Side-chain changes in a minibinder against a DUF6966 domain-containing protein

A methionine set among glycines in a loop was the most distinctive residue of this site on the target, a DUF6966 domain-containing protein from Gammaproteobacteria. The site continued through more loop residues and onto a helix, and a 65-residue minibinder faced it with two helices and their connecting loop. All structures here were computer models, and every effect on binding was predicted from them, not measured.

Target sequence: MKNVTLLISEIEKIIELLVSVGETNWVGSFNNFRQKLDSTNAENLETLRSEILRVYGGMGSFSDLVLYEQGQPMIKENQKLDELRTELFRILNDR

Starting binder sequence: SESERRFRRALERFVRQAEQAANAEAAEYFMNYFLERSGKDMTPEQYEEAKRLLEELVEEKRRAE

The two are predicted to dock like this:
């Protein structure tokens, strides 16, 4: 992992978006990742990278999370989520 | 199988979202979102089941409008 600072920053943006729309199911997971990244050393980083990558696990994972309120999709927020998911994936795969 | 369990959970979530959608356009958004993001993880049989079920829910919403 070449840029832990970018990784932490991206995770914080994801947390901020999820909190802002009231999506609490994934906030806990991403807070846990951030806390681990704040306290990790180089030795544990590859394990943590793999752990975070598991949120891209296909059906029912973070990959197909949709944001909505009262039966209406939150179009702008879903566009932002897609951008953040794509950027996080890119950062995680930039060894 | 683990793949079938994941499919069932994901489908149930999107069915519920489509049923609770504000209108047919919203239900169609949820259907397309699911098929676009998770369709590659489905067998052909799973994909056709999901598409058929969700299209019926969209149509029900349309008839109610």
């Amino acid at each position: 992992m070449k840029n832990v600072t970018l990784l932490i920053s991206e995770i914080e943006k994801i947390i901020e978006l999820l909190v802002s729309v009231g999506e609490t199911n994934w906030v806990g997971s991403f807070n846990n990742f951030r806390q681990k990244l704040d306290s990790t050393n180089a030795e544990n980083l590859e394990t943590l990278r793999s752990e975070i990558l598991r949120v891209y696990g296909g059906m029912g994972s973070f990959s197909d999370l949709v944001l909505y309120e009262q039966g209406q999709p939150m179009i702008k927020e879903n566009q932002k989520l897609d951008e953040l998911r794509t950027e996080l994936f890119r950062i995680l795969n930039d060894r | 199988s683990e793949s079938e369990r994941r499919f069932r959970r994901a489908l149930e979530r999107f069915v519920r979202q489509a049923e609770q959608a504000a209108n047919a356009e919203a239900a169609e958004y949820f259907m397309n979102y699911f098929l676009e993001r998770s369709g590659k993880d489905m067998t052909p049989e799973q994909y056709e089941e999901a598409k058929r079920l969700l299209e019926e829910l969209v149509e029900e919403k349309r008839r109610a409008e």

Every change was made in the binder. Each candidate was compared with the parent sequence, meaning the best design up to that point.

1. F7W enlarged a ring in the first helix that rested on target M59. According to the structural model, it greatly decreased binding. No reliable bound arrangement emerged, so the cause was uncertain, but the indole may have been too bulky beside the methionine.

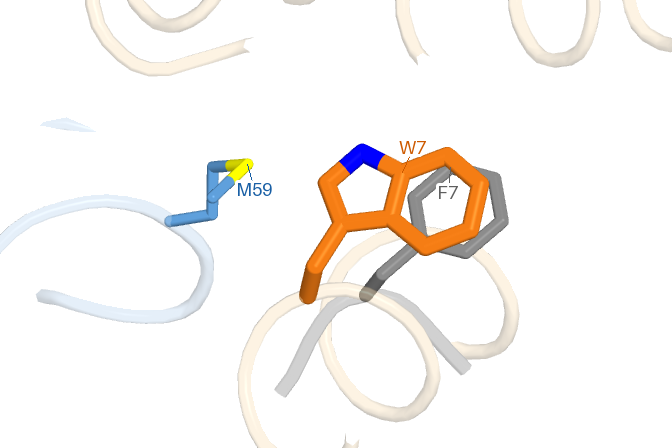
F7W beside target M59, with the old side chain in gray, the new one in orange and the target in blue. In every panel, a dashed line is a polar contact in that particular model; the text goes by what most predictions agree on, which may be fewer bonds.

2. A21S+F30M changed a loop alanine that grazed target G71 and a second-helix phenylalanine lying against target V66, Y68, G71 and P73. The pair was evaluated for binding, and the prediction was unfavorable. The binder could not be placed with confidence. A flexible methionine might cover that patch less well than a flat ring, though neither change was tested alone.

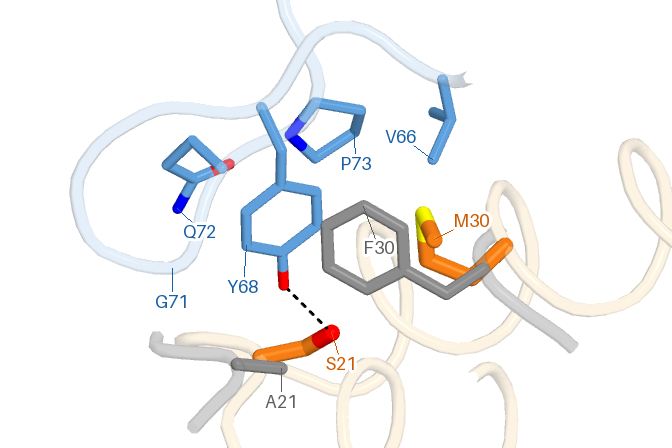
A21S+F30M with target V66, Y68, G71, Q72 and P73.

3. A21Y+F30T put a large ring at the position near target G71 and a small, branched residue where binder F30 had covered the patch from target V66 to P73. Following these changes, the complex was predicted to be much less stable. Its geometry was unresolved. Lost ring packing, crowding in the loop or both could have been responsible.

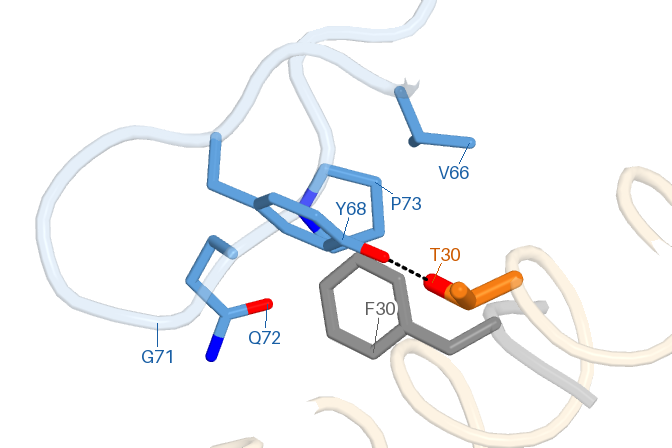
F30T with target V66, Y68, G71, Q72 and P73.

4. F30L on its own exchanged the ring on target V66, Y68, G71 and P73 for an aliphatic side chain. If tested, it would be expected to come out behind the parent sequence. Leucine reached only V66, and the hydrogen bonds from binder R6 to the target G57 backbone and from binder Y29 to target N78 disappeared. Being hydrophobic was apparently not enough without phenylalanine's shape.

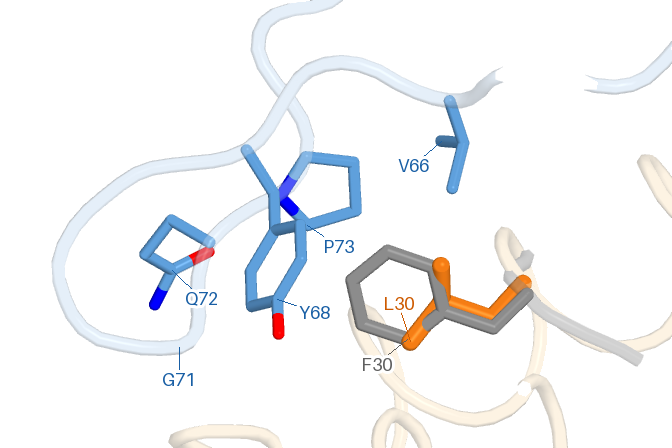
F30L with target V66, Y68, G71, Q72 and P73.

5. Y29E replaced a second-helix tyrosine that leaned on target P73 and hydrogen-bonded to target N78. The model indicated a large decrease in binding. It offered no dependable new contacts. Aromatic rings often stack well on proline, and a charged glutamate was probably a poor substitute.

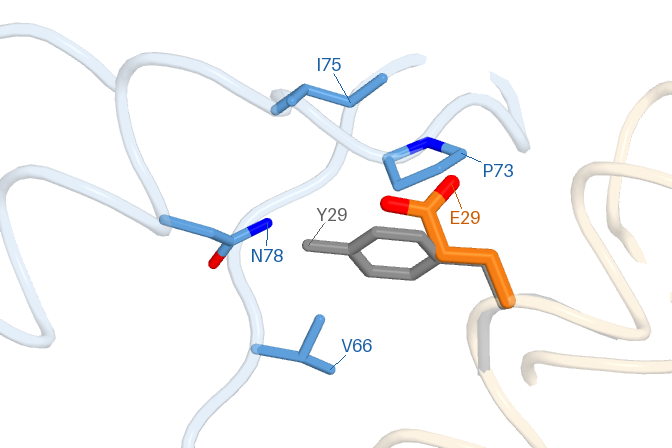
Y29E laid onto the parent's pose, with target V66, P73, I75 and N78.

6. N23D put a negative charge on a loop residue that only brushed target Q72. The computed call on binding was neutral. The aspartate formed a hydrogen bond to Q72, perhaps worth little more than the bonds to water it replaced. The parent sequence stayed as it was.

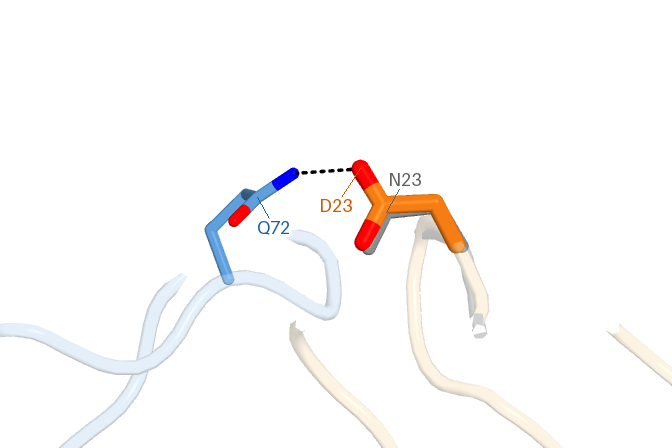
N23D beside target Q72.

7. F30Y added a hydroxyl to the ring covering target V66, Y68, G71 and P73. Afterward, the modelled complex was far less stable. No trustworthy placement was found, but the patch may have lacked either room or a hydrogen-bond partner for the hydroxyl.

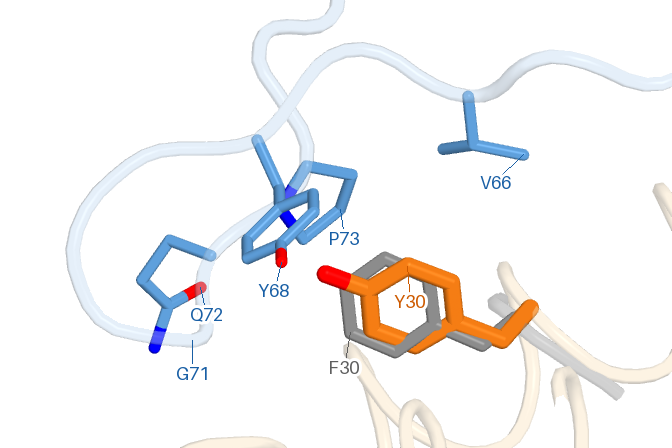
F30Y with target V66, Y68, G71, Q72 and P73.

8. Y33E removed a second-helix tyrosine that lay against target L65, V66 and N78 and hydrogen-bonded to the L65 backbone and to target R85. It was predicted to fall behind the parent sequence. The new contacts were uncertain. Any attraction between glutamate and R85 presumably failed to repay the loss of the ring and hydroxyl.

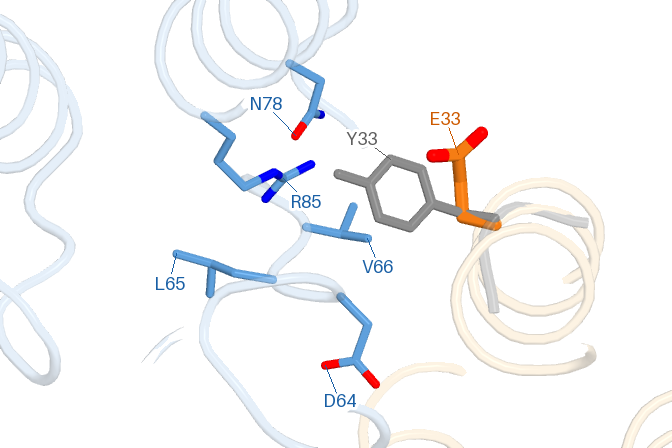
Y33E with target D64, L65, V66, N78 and R85.

9. S38A took the hydroxyl from a second-helix serine that touched target M59 and hydrogen-bonded to target D64. According to the model, binding decreased sharply. The binder had no convincing docked position. With this parent sequence, at least, the bond to D64 may have been an important anchor.

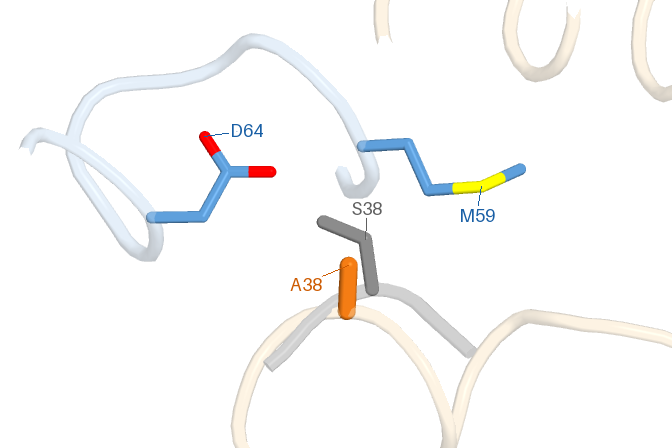
S38A with target M59 and D64.

10. R13M replaced a first-helix arginine that lay on target G60 and formed a salt bridge with target D64. The predicted effect on binding was strongly unfavorable. The interface could not be defined. Methionine kept much of the length, which suggested that arginine's charged, hydrogen-bonding tip mattered.

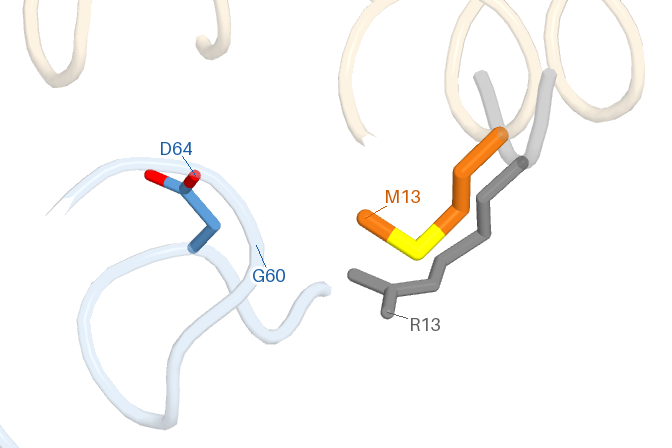
R13M with target G60 and D64.

11. Y33I+F34R changed the tyrosine contacting target L65, V66, N78 and R85, along with a neighboring phenylalanine that skimmed target D64. Following both changes, the complex was predicted to be less stable. No clear binding mode appeared, leaving no evidence that the new arginine paired with D64. Losing the tyrosine was a plausible cost, but the two effects could not be separated.

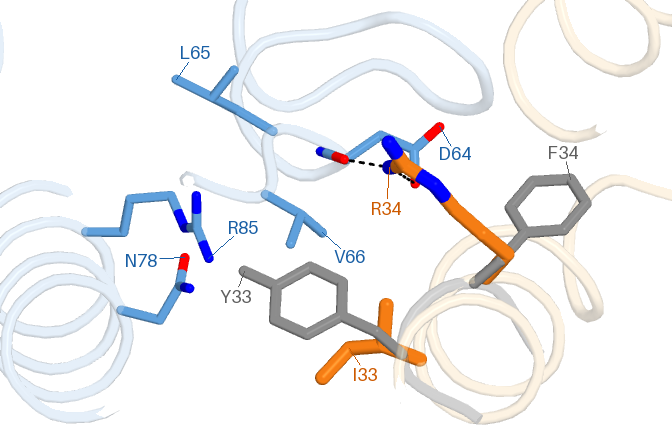
Y33I+F34R with target D64, L65, V66, N78 and R85.

12. F30Y+S38H altered the ring on the patch from target V66 to P73 and enlarged the serine beside target M59 and D64. In a test, it would be expected to trail the parent sequence by a wide margin. Its contacts could not be assigned. F30Y had been very costly alone, so little could be inferred about the histidine.

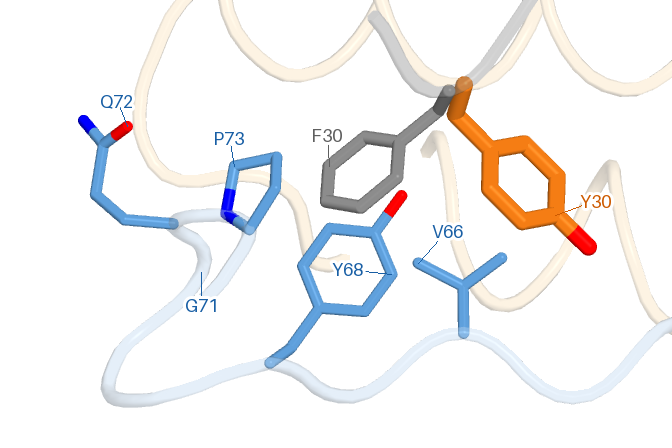
F30Y with target V66, Y68, G71, Q72 and P73.

13. F14Y added a hydroxyl to a first-helix ring resting on target V66. According to the structural model, it increased binding. The tyrosine kept that contact and hydrogen-bonded to the backbone of target D64, while binder Y33 traded packing against target L65 for target D82. Loops often leave backbone groups available, and reaching one without giving up the ring probably explained the gain. This candidate became the parent sequence.

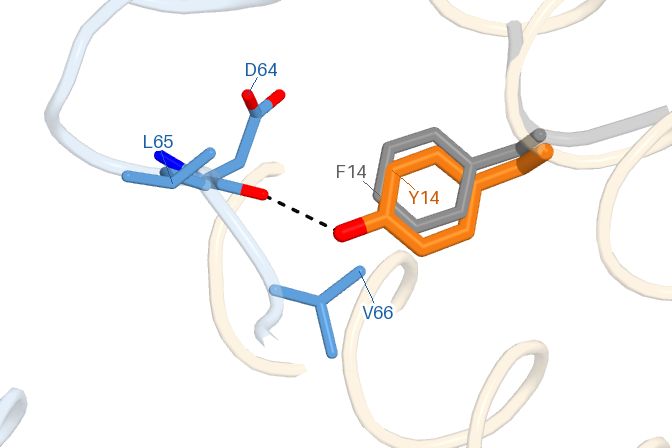
F14Y with target D64, L65 and V66.

14. R13T shortened the arginine, which in the new parent hydrogen-bonded to the backbone of target G60. The computed verdict was strongly unfavorable. Threonine made no consistent target contact, and binder Y33 stopped packing against target D82, although binder M42 gained contact with target M59. Together with R13M, this suggested a need for both reach and a hydrogen-bond donor.

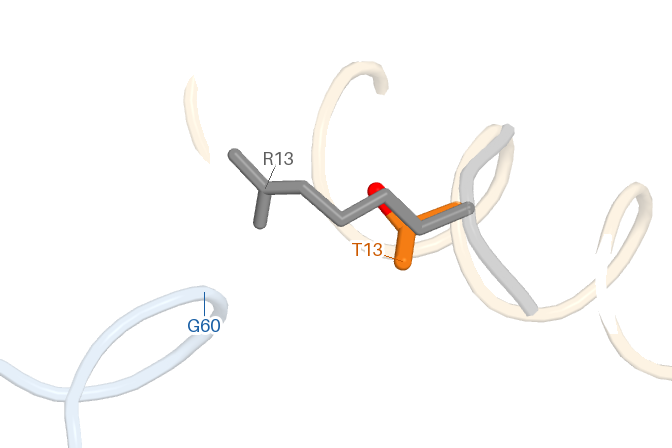
R13T beside target G60.

15. Y29V replaced the tyrosine that now lay across target P73 and I75 and hydrogen-bonded to target N78. The resulting complex was predicted to be much less stable. The model left the binder's position in doubt. Like glutamate, valine presumably could not supply both a broad ring and a polar tip.

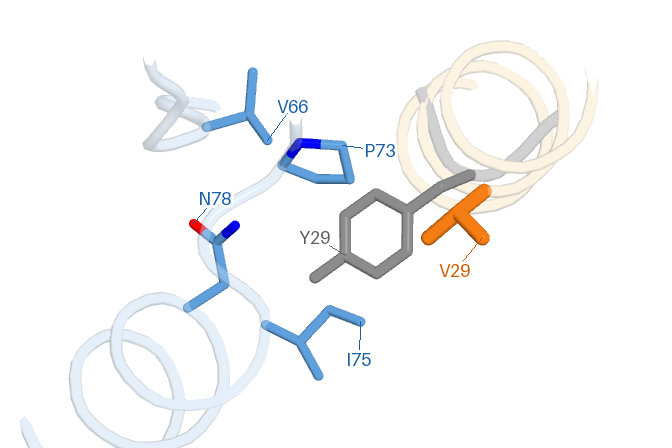
Y29V laid onto the parent's pose, with target V66, P73, I75 and N78.

16. Y33F removed only the hydroxyl from a tyrosine that touched target V66, N78 and D82 and hydrogen-bonded to target D82 and R85. It was expected to come out behind the parent sequence. The phenylalanine sat against target D64, L65 and V66 with neither hydrogen bond. Binder A26 also lost contact with target P73, while binder M42 reached target M59. The hydroxyl seemed to tie this position to the target helix.

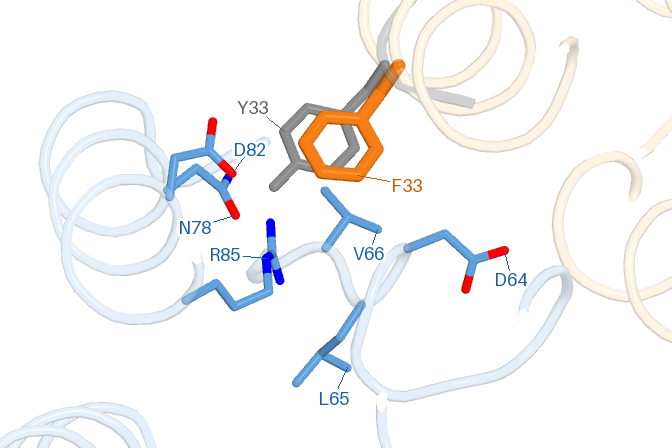
Y33F with target D64, L65, V66, N78, D82 and R85.

17. N23D+S38A changed the loop asparagine near target Q72 and the serine that touched target M59 and bonded to target D64. The model indicated a large increase in binding. Binder D23 hydrogen-bonded to Q72, A38 only grazed M59 and D64, and binder R6 settled against M59. Binder Y14 gave up target V66 and its backbone bond to pack against and hydrogen-bond with the D64 side chain, and binder A26 left target P73. Before F14Y, N23D alone had been predicted neutral and S38A very harmful. Y14 may have taken over the serine's role at D64, but neither change was isolated on this parent. Both were carried forward.

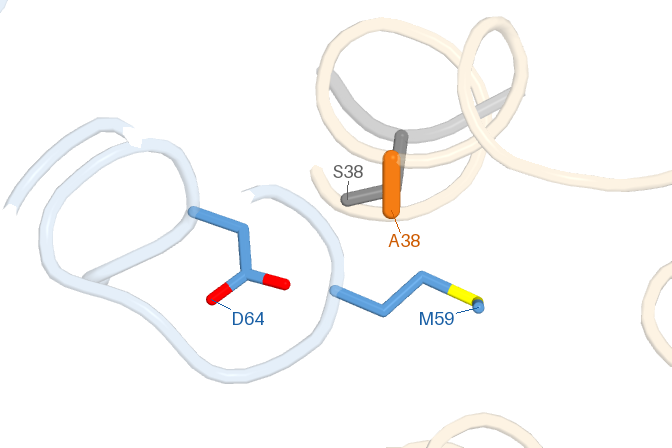
S38A with target M59 and D64.

18. Y33H put a smaller, more polar ring where tyrosine touched target D64, L65, V66 and N78 and bonded to the L65 backbone and target R85. The call on predicted binding was strongly unfavorable. Histidine kept only the D64 and V66 contacts. Binder Y14 reverted to the D64 backbone and binder R6 left target M59, despite gains elsewhere that included a salt bridge from binder R13 to D64. Histidine was probably too short to span the target's loop and helix.

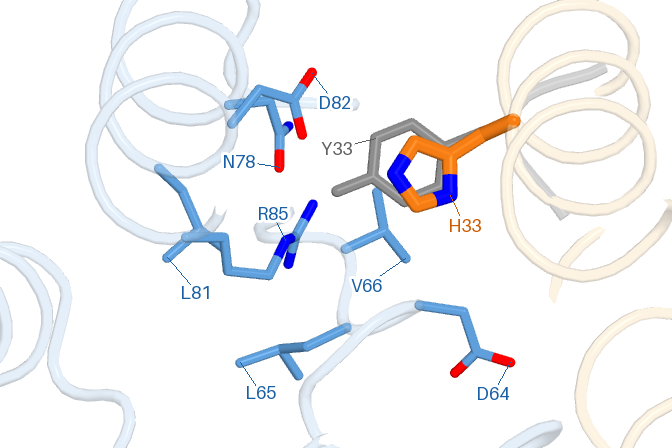
Y33H with target D64, L65, V66, N78, L81, D82 and R85.

19. R6Q exchanged a first-helix arginine resting on target M59 for a shorter, neutral amide. Following this change, the modelled complex was more stable. Glutamine kept the M59 packing and hydrogen-bonded to the backbones of target G57 and M59. Binder Y29 gained contact with target I75, while binder D41 lost target G58. The amide likely suited the backbone left accessible by the glycines, and the change was kept.

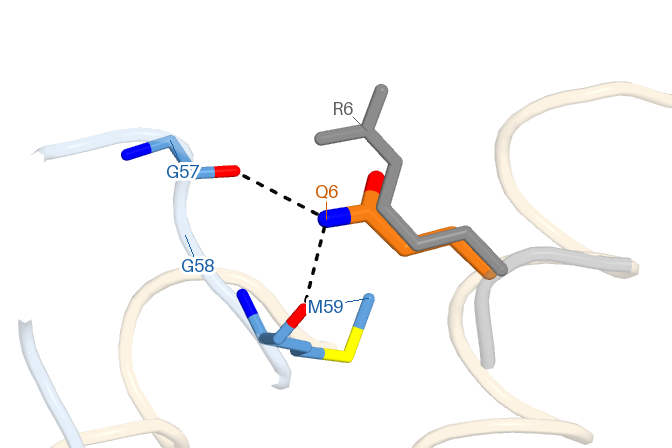
R6Q with target G57, G58 and M59.

The best design of the series carried R6Q+F14Y+N23D+S38A. It was predicted to bind far better than the starting sequence, and its interface was modelled with confidence.

Final binder sequence: SESERQFRRALERYVRQAEQAADAEAAEYFMNYFLERAGKDMTPEQYEEAKRLLEELVEEKRRAE

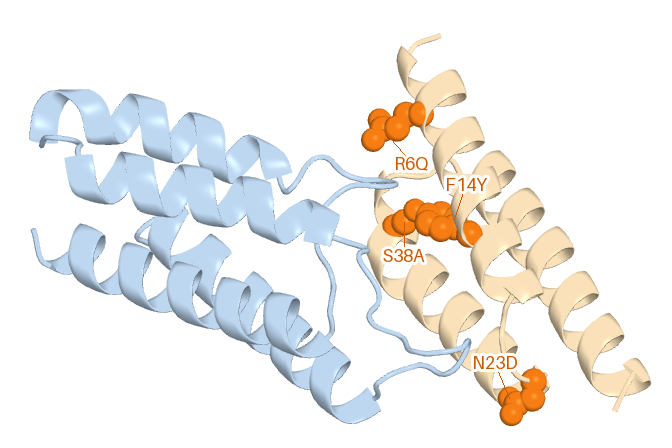
The final complex, with the target in pale blue, the binder in pale orange and the side chains that differ from the start as orange spheres.

The predictions favored three aromatic residues on the binder's second helix to carry the interface. Position 29 preferred tyrosine, covering target P73 and I75 and bonding to N78. Position 30 preferred phenylalanine against target V66, Y68, G71 and P73. Position 33 preferred tyrosine, linking the target loop around L65 to N78 and R85 in the helix.

Around these, the predictions favored hydrogen bonds to the target loop: glutamine at binder position 6 for the G57 and M59 backbone, arginine at 13 for the G60 backbone, and tyrosine at 14 for D64. Aspartate at 23 and alanine at 38 showed a predicted benefit only when tried together with Y14 present.

They argued against tryptophan at binder position 7, a short or nonpolar residue at 13, smaller or acidic replacements at 29 and 33, and either removing the ring or adding a hydroxyl at 30. They also suggested keeping serine at 38 unless another binder residue could take over its hydrogen bond to target D64.